Design review of a nanobody against arsenate reductase

The site on this Actinomycetes arsenate reductase posed a problem of mixed chemistry. Nonpolar side chains from helices, loops and a strand lay beside charged groups and exposed backbone, so a binder had to cover greasy surface without stranding polar atoms away from water. Nothing was tested at the bench, and all structures and effects on binding were computed predictions.

Target sequence: MGQTTNGGTASWVPDSCTLPTVQVPLRLAEFDGFLGACARTVDRVDEHTVRIALDADAQVAARAADLATRESSCCSFFTFTVTATGGDLALTIQVPDGYVPVLDALASRATAVMRA

Starting nanobody, numbered sequentially along its chain: QVQLQESGGGLVQAGGSLRLSCTTSGFTDGIYIDSWFRQAPGEEREFVGAIMNLIDETDYADSVEGRFTISRDNAKNTFYLQMNSLKTEDTAVYYCARGEFLFSGPYAEEDFDVWGQGTQVTVSS

A model of the two together, with the target as the first chain:
């Protein structure tokens, strides 16, 4: 499902809506690009949770919501939460117990991307 | 410079067992999905199963579930396909493949970036 096409199937959009929608899986490379452009900090909140502070800007928020929505597709083990409050914007990533090593690797990767 | 190499294919009688190996080399540390696909003559390449490189999460095609097991040995940069209770319809060229982890969606052939050259498995009646 990584193909780019002229059209896609919209699963959340009502039939009366004319918005073009492309259903694509979220790739690590795309996630890296987003973090490199928009992330300020990566904090390990607890064993199962990483919080990524983002530039507090409407387009970044829209992008974060897009990523969170695409993550919620079938077979995802992650919970992405976008929080916009008090002038702050953050993306929180949570995993179940069996996925802590994956979260460790993602947090380390996020830190490396921001420093580059 | 990244490379996957299959080994262990061969001829086996129906009901028998065979273990395939796939050695990975040249990859940086990362979050990968390691998979097996197979292709019988005149057919499209078919997903067999996959394992994550960091955790023991596996997924199998319905046609092989319960008979095939994927495992890994990260110290040897190798993952395996243990095939038990083999049937003649399991005859195919088996390919290993490695792709980046996907945050969402099921895995398909186009999700894998690096492929081995394939190893023949022939199951005789």
């Amino acid at each position: 499902m990584g193909q780019t096409t002229n059209g896609g199937t919209a699963s959340w959009v009502p039939d009366s809506c004319t918005l073009p929608t492309v259903q694509v899986p979220l790739r690590l490379a795309e996630f890296d690009g987003f973090l490199g452009a928009c992330a300020r900090t990566v904090d390990r909140v607890d064993e199962h949770t990483v919080r990524i502070a983002l530039d507090a800007d409407a387009q970044v928020a829209a992008r974060a919501a897009d990523l969170a929505t695409r993550e919620s597709s079938c077979c995802s083990f992650f919970t992405f939460t976008v929080t916009a409050t008090g002038g702050d914007l953050a993306l929180t990533i949570q995993v179940p117990d069996g996925y802590v090593p994956v979260l460790d690797a993602l947090a380390s990767r996020a830190t490396a991307v921001m420093r580059a | 410079q990244v490379q996957l190499q299959e080994s262990g294919g061969g001829l086996v009688q129906a009901g028998g067992s065979l273990r395939l190996s796939c050695t990975t080399s040249g990859f940086t540390d990362g979050i990968y999905i390691d998979s097996w696909f197979r292709q019988a003559p005149g057919e499209e390449r078919e997903f067999v199963g996959a394992i994550m490189n960091l955790i023991d999460e596996t997924d199998y095609a319905d046609s092989v579930e319960g008979r095939f097991t994927i495992s890994r040995d990260n110290a040897k940069n190798t993952f395996y396909l243990q095939m038990n209770s083999l049937k003649t319809e399991d005859t195919a060229v088996y390919y290993c493949a490695r792709g980046e982890f996907l945050f969402s969606g099921p895995y398909a052939e186009e999700d894998f970036d690096v492929w081995g050259q394939g190893t023949q498995v022939t199951v005789s009646s």

1. L102D put an acid in place of a CDR3 leucine that lay against target Arg27. The variant ranked lower than the starting sequence, which remained the working design. The aspartate formed a salt bridge with Arg27 and a hydrogen bond to the target's Leu28 backbone, but the pose shifted and binder Phe103 and Ser104 lost hydrogen bonds. The local gain probably did not repay that disturbance.

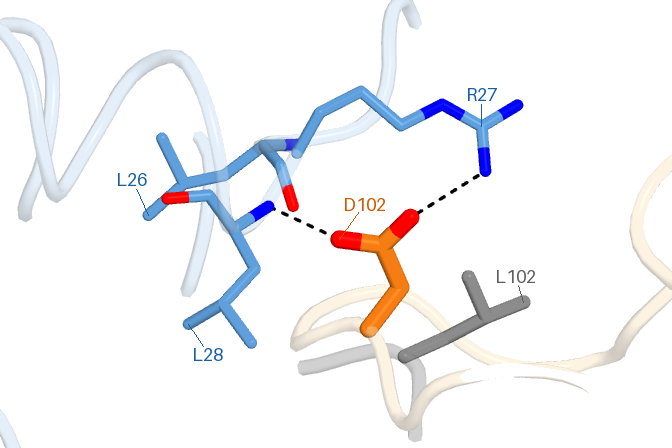
L102D near target Leu26, Arg27 and Leu28 (blue), with the old side chain (gray) overlaid on the pose of the new one (orange). Only one of the repeated predictions is pictured each time, with dashes for its possible hydrogen bonds; the text follows the consensus of the predictions, so the two can differ.

2. M52G/I55L/E57R/L102Y changed three CDR2 residues that together covered target Tyr99, Pro101 and Val102, plus the leucine beside target Arg27. It scored far below the working design and was dropped. No reliable binding geometry emerged, leaving the responsible substitution unknown.

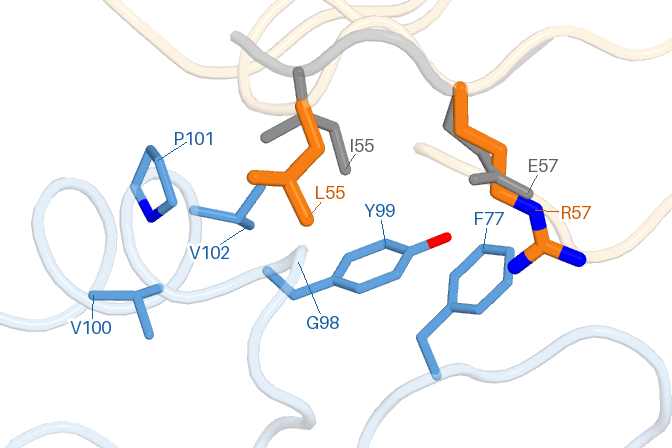
I55L/E57R overlaid on the earlier pose, near target Phe77, Tyr99, Pro101 and Val102.

3. L54F enlarged a CDR2 residue resting on target Val102. This ranked lower and was set aside. The ring also reached target Tyr99 and Pro101, but the nanobody moved, drawing its Ile31 off target Leu28 and Leu106 and its Met52 off Val102. The extra bulk seemed to fit only at other residues' expense.

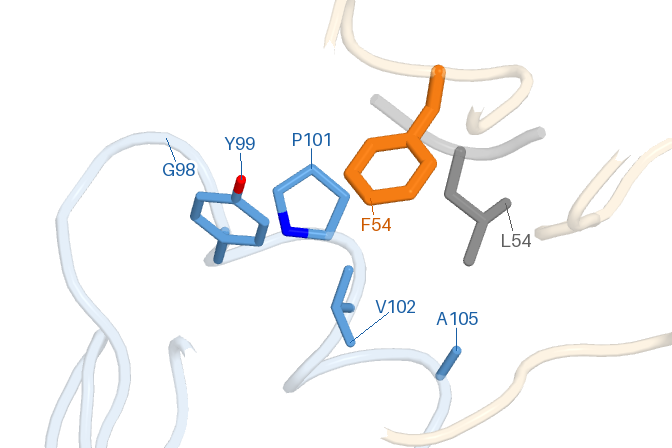
L54F beside target Tyr99, Pro101 and Val102.

4. E57M replaced a CDR2 glutamate that leaned on target Tyr99 and hydrogen-bonded to it. The result scored below the working design. Methionine touched target Phe77 and Tyr99 without that bond, and binder Phe103 lost its backbone hydrogen bond to target Ser76. These changes did not establish a cause.

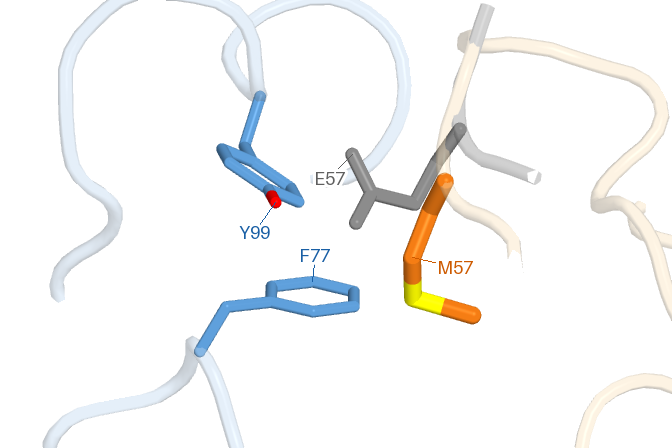
E57M with target Phe77 and Tyr99.

5. M52Q/F101L/L102F altered residues that touched target Val102, Phe78 and Arg27, respectively. It ranked higher and became the working design. Binder Phe102 took over the role of its neighbor Phe103, pairing with the target's Leu26 backbone and filling a pocket lined by Leu26, Leu28, Phe31, Phe78, Phe80 and Leu106. Binder Phe103 moved to target Phe77, binder Leu101 met target Arg27, and binder Glu100 gained a backbone hydrogen bond with target Leu28, while Gln52 only grazed the target. The new CDR3 register plausibly kept a ring buried while extending backbone pairing, though no single substitution could be credited.

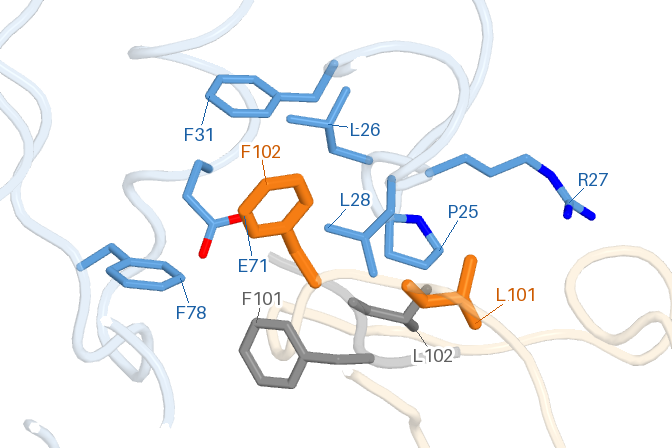
F101L/L102F among target Leu26, Arg27, Leu28, Phe31 and Phe78.

6. E57Y/E100R/Y107D/D113S replaced the binder's partners for target Tyr99, Arg109, Pro25 and Arg27, in that order. The combination fell far below the working design and could not be placed with confidence. Binder Glu100 and Asp113 had formed salt bridges with those arginines, so reversing one charge and removing the other probably contributed.

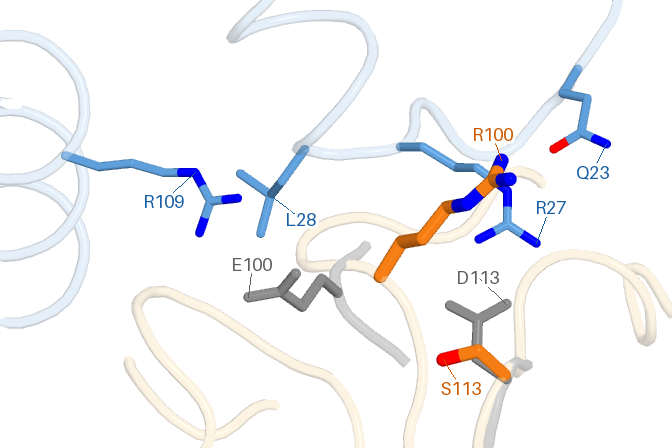
E100R/D113S superposed on the earlier pose, with target Arg27, Leu28 and Arg109.

7. L54I/D56G/E57K/A108S changed the leucine on target Val102, the glutamate on target Phe77 and Tyr99, and two residues without lasting contacts. It scored above the working design, and all four substitutions were carried forward. Binder Ile54 now spanned target Pro101 and Val102, binder Lys57 lay along Phe77 and Tyr99, and binder Gln52 settled against Phe77. Closer CDR2 packing may have explained the gain. The hydrogen bond to Tyr99 was dispensable, at least in this combination.

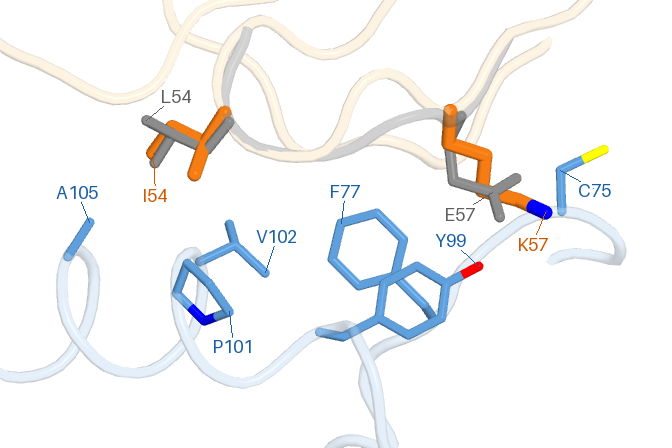
L54I/E57K against target Phe77, Tyr99, Pro101 and Val102.

8. E100D shortened the CDR3 acid that bridged to target Arg109 and met target Leu28 through both packing and a backbone hydrogen bond. It ranked far lower. Only the backbone bond survived, and CDR2 lost contacts with target Phe77 and Pro101. Since the charge was unchanged, glutamate's extra reach was probably what mattered.

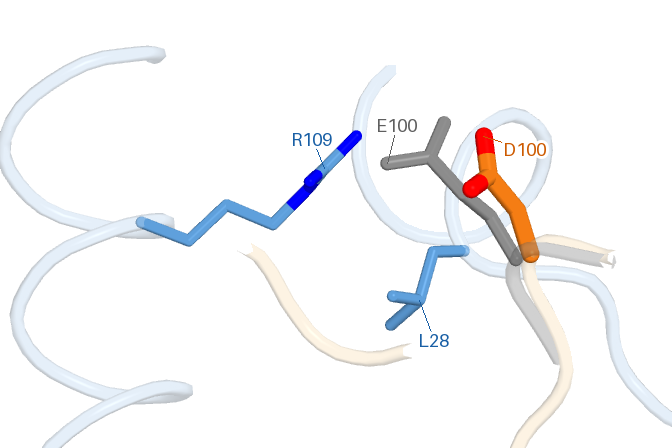
E100D with target Leu28 and Arg109.

9. I31L/Q52E/F102I altered the CDR1 residue on target Leu28, Ala105 and Leu106, the glutamine on target Phe77, and the ring in the pocket. The variant scored far below the working design, with no dependable pose. A smaller, branched isoleucine may have filled the pocket poorly, but its effect was not isolated.

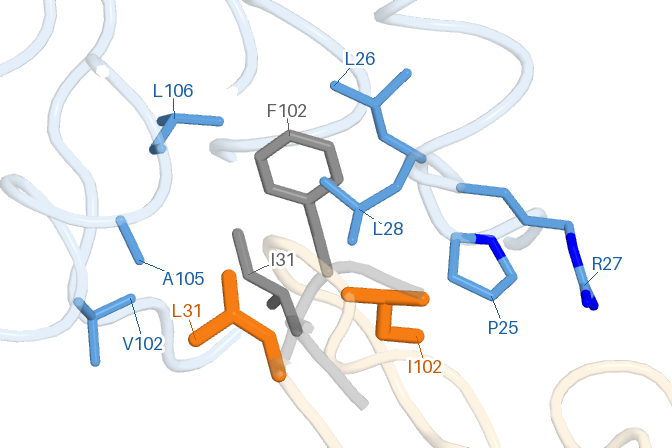
I31L/F102I near target Leu26, Leu28, Ala105 and Leu106.

10. I55T/F102Y/S104G/G105R changed the isoleucine covering target Phe77, Tyr99, Pro101 and Val102, the pocket phenylalanine, a serine hydrogen-bonded to target Ser73, and a glycine brushing the site's edge. This step ranked far lower, and the complex was too uncertain to read. Placing hydroxyl groups in two largely nonpolar patches was one possible cost.

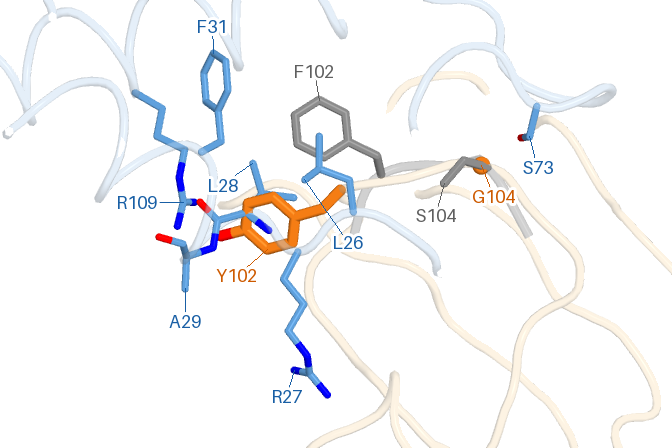
F102Y/S104G laid onto the earlier pose, beside target Leu26, Leu28, Phe31 and Ser73.

11. L101W put a large ring where the binder's leucine rested on target Arg27. It came out far below the working design. Tryptophan lay on target Leu28 instead, and binder Phe103 returned to target Leu26, Leu28 and Phe31, while CDR1 and CDR2 lost contacts. This suggested that the bulky side chain upset the register adopted in step 5.

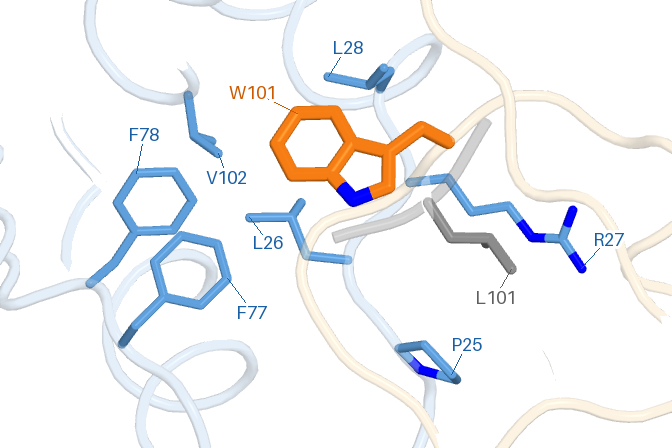
L101W amid target Leu26, Arg27, Leu28 and Phe78.

12. I31F/F102T/S104T/D111K replaced the CDR1 contact with target Leu28, Ala105 and Leu106, the pocket ring, the serine at target Ser73, and an aspartate touching target Pro25 and Arg27. Its rank was far lower, and no trustworthy pose resulted. Threonine was probably too small and polar for the pocket, and lysine may have been repelled by Arg27.

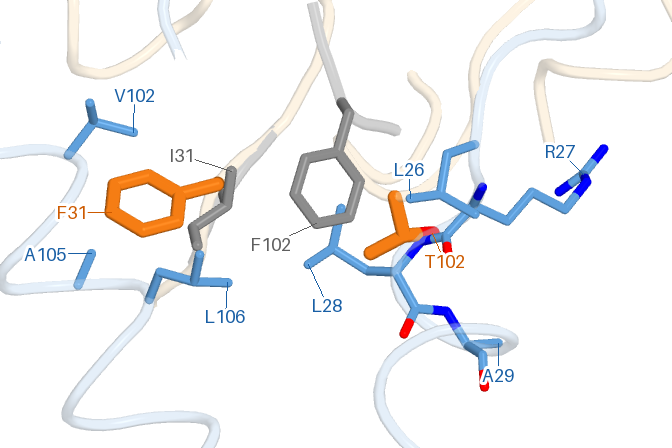
I31F/F102T overlaid on the earlier pose, near target Leu26, Leu28, Ala105 and Leu106.

13. L101V/F102L/F103M exchanged the CDR3 residues lying on target Arg27, in the pocket, and on target Cys75 and Phe77. It scored far below the working design. Binder Leu102 kept the backbone bond to target Leu26 but no longer reached target Phe31, Phe80 or Leu106. The valine moved to target Pro25, the methionine made only glancing contact, and CDR2 let go of Phe77. Nonpolar character alone appeared insufficient in this stretch.

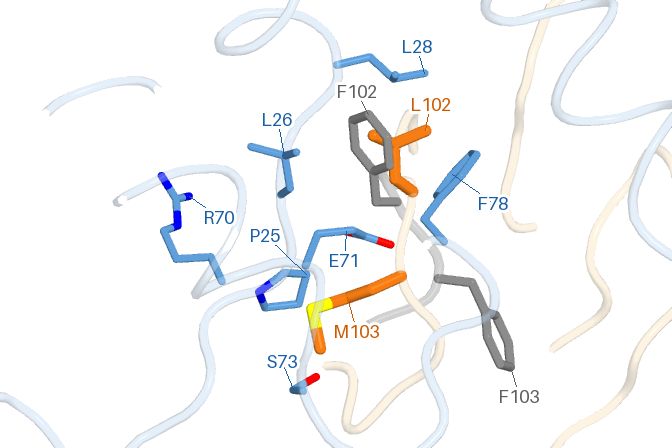
F102L/F103M with target Leu26, Leu28, Glu71 and Phe78.

14. P106E replaced a CDR3 proline that skimmed target Gln23 and Pro25. The variant ranked higher and was adopted as the working design. Glutamate touched the target just as lightly, while binder Ser104 traded its hydrogen bond with target Ser73 for contact with Pro25. The contacts did not clearly explain the gain, although a freer backbone or added negative charge might have helped.

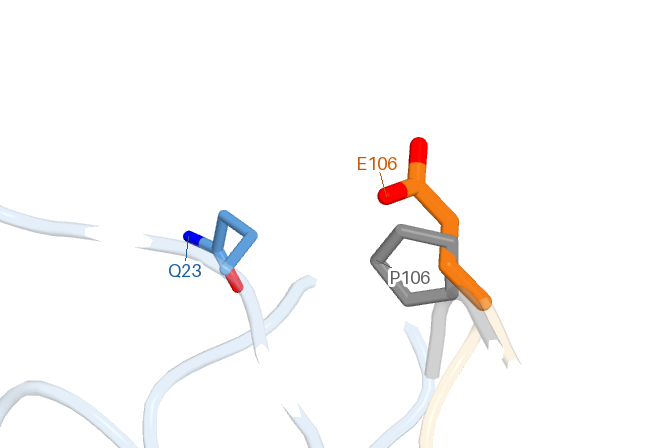
P106E beside target Gln23.

15. T28E/I31L/F102G/G105P changed a threonine with no stable contact, the isoleucine on target Leu28, Ala105 and Leu106, the pocket phenylalanine, and a glycine grazing target Ser73 and Cys75. It ranked far lower, without a credible bound arrangement. Removing the buried ring was the likeliest cause, though proline could also have distorted the loop.

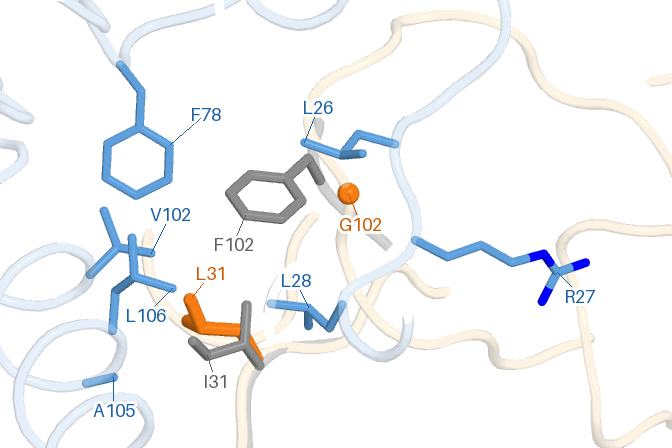
I31L/F102G superposed on the earlier pose, with target Leu26, Leu28, Phe78 and Leu106.

The best design came from step 14 and ranked far above the start, with a confidently predicted interface. It carried M52Q/L54I/D56G/E57K/F101L/L102F/P106E/A108S.

Final sequence: QVQLQESGGGLVQAGGSLRLSCTTSGFTDGIYIDSWFRQAPGEEREFVGAIQNIIGKTDYADSVEGRFTISRDNAKNTFYLQMNSLKTEDTAVYYCARGELFFSGEYSEEDFDVWGQGTQVTVSS

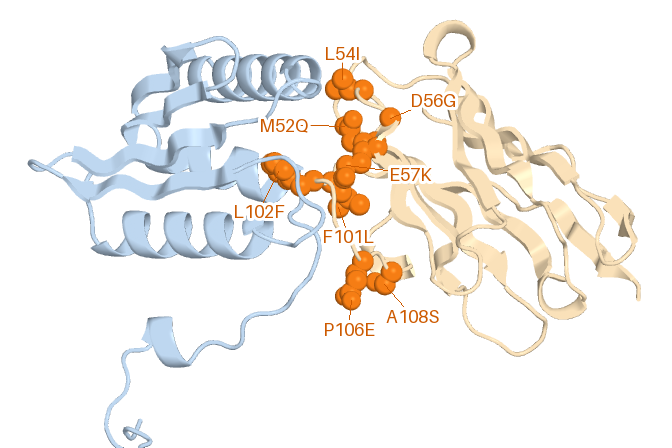
The final complex, with the target pale blue, the binder pale orange and side chains that differ from the start as orange spheres.

Above all, the predictions favored a phenylalanine at binder position 102, buried among the target's leucines and phenylalanines, with CDR3 backbone paired to target Leu26 and Leu28. Every replacement ranked far lower, although each came with other substitutions. Around that ring, the preferred binder had a moderately sized leucine at 101, a glutamate at 100 long enough to reach target Arg109, and Asp113 paired with target Arg27. Binder isoleucines at 31, 54 and 55 covered the neighboring nonpolar surface, while binder Gln52, Lys57 and Phe103 gathered around target Phe77. The predictions disfavored large rings at binder positions 54 and 101, a shorter acid at 100, and combinations that stripped acids from beside the target's arginines.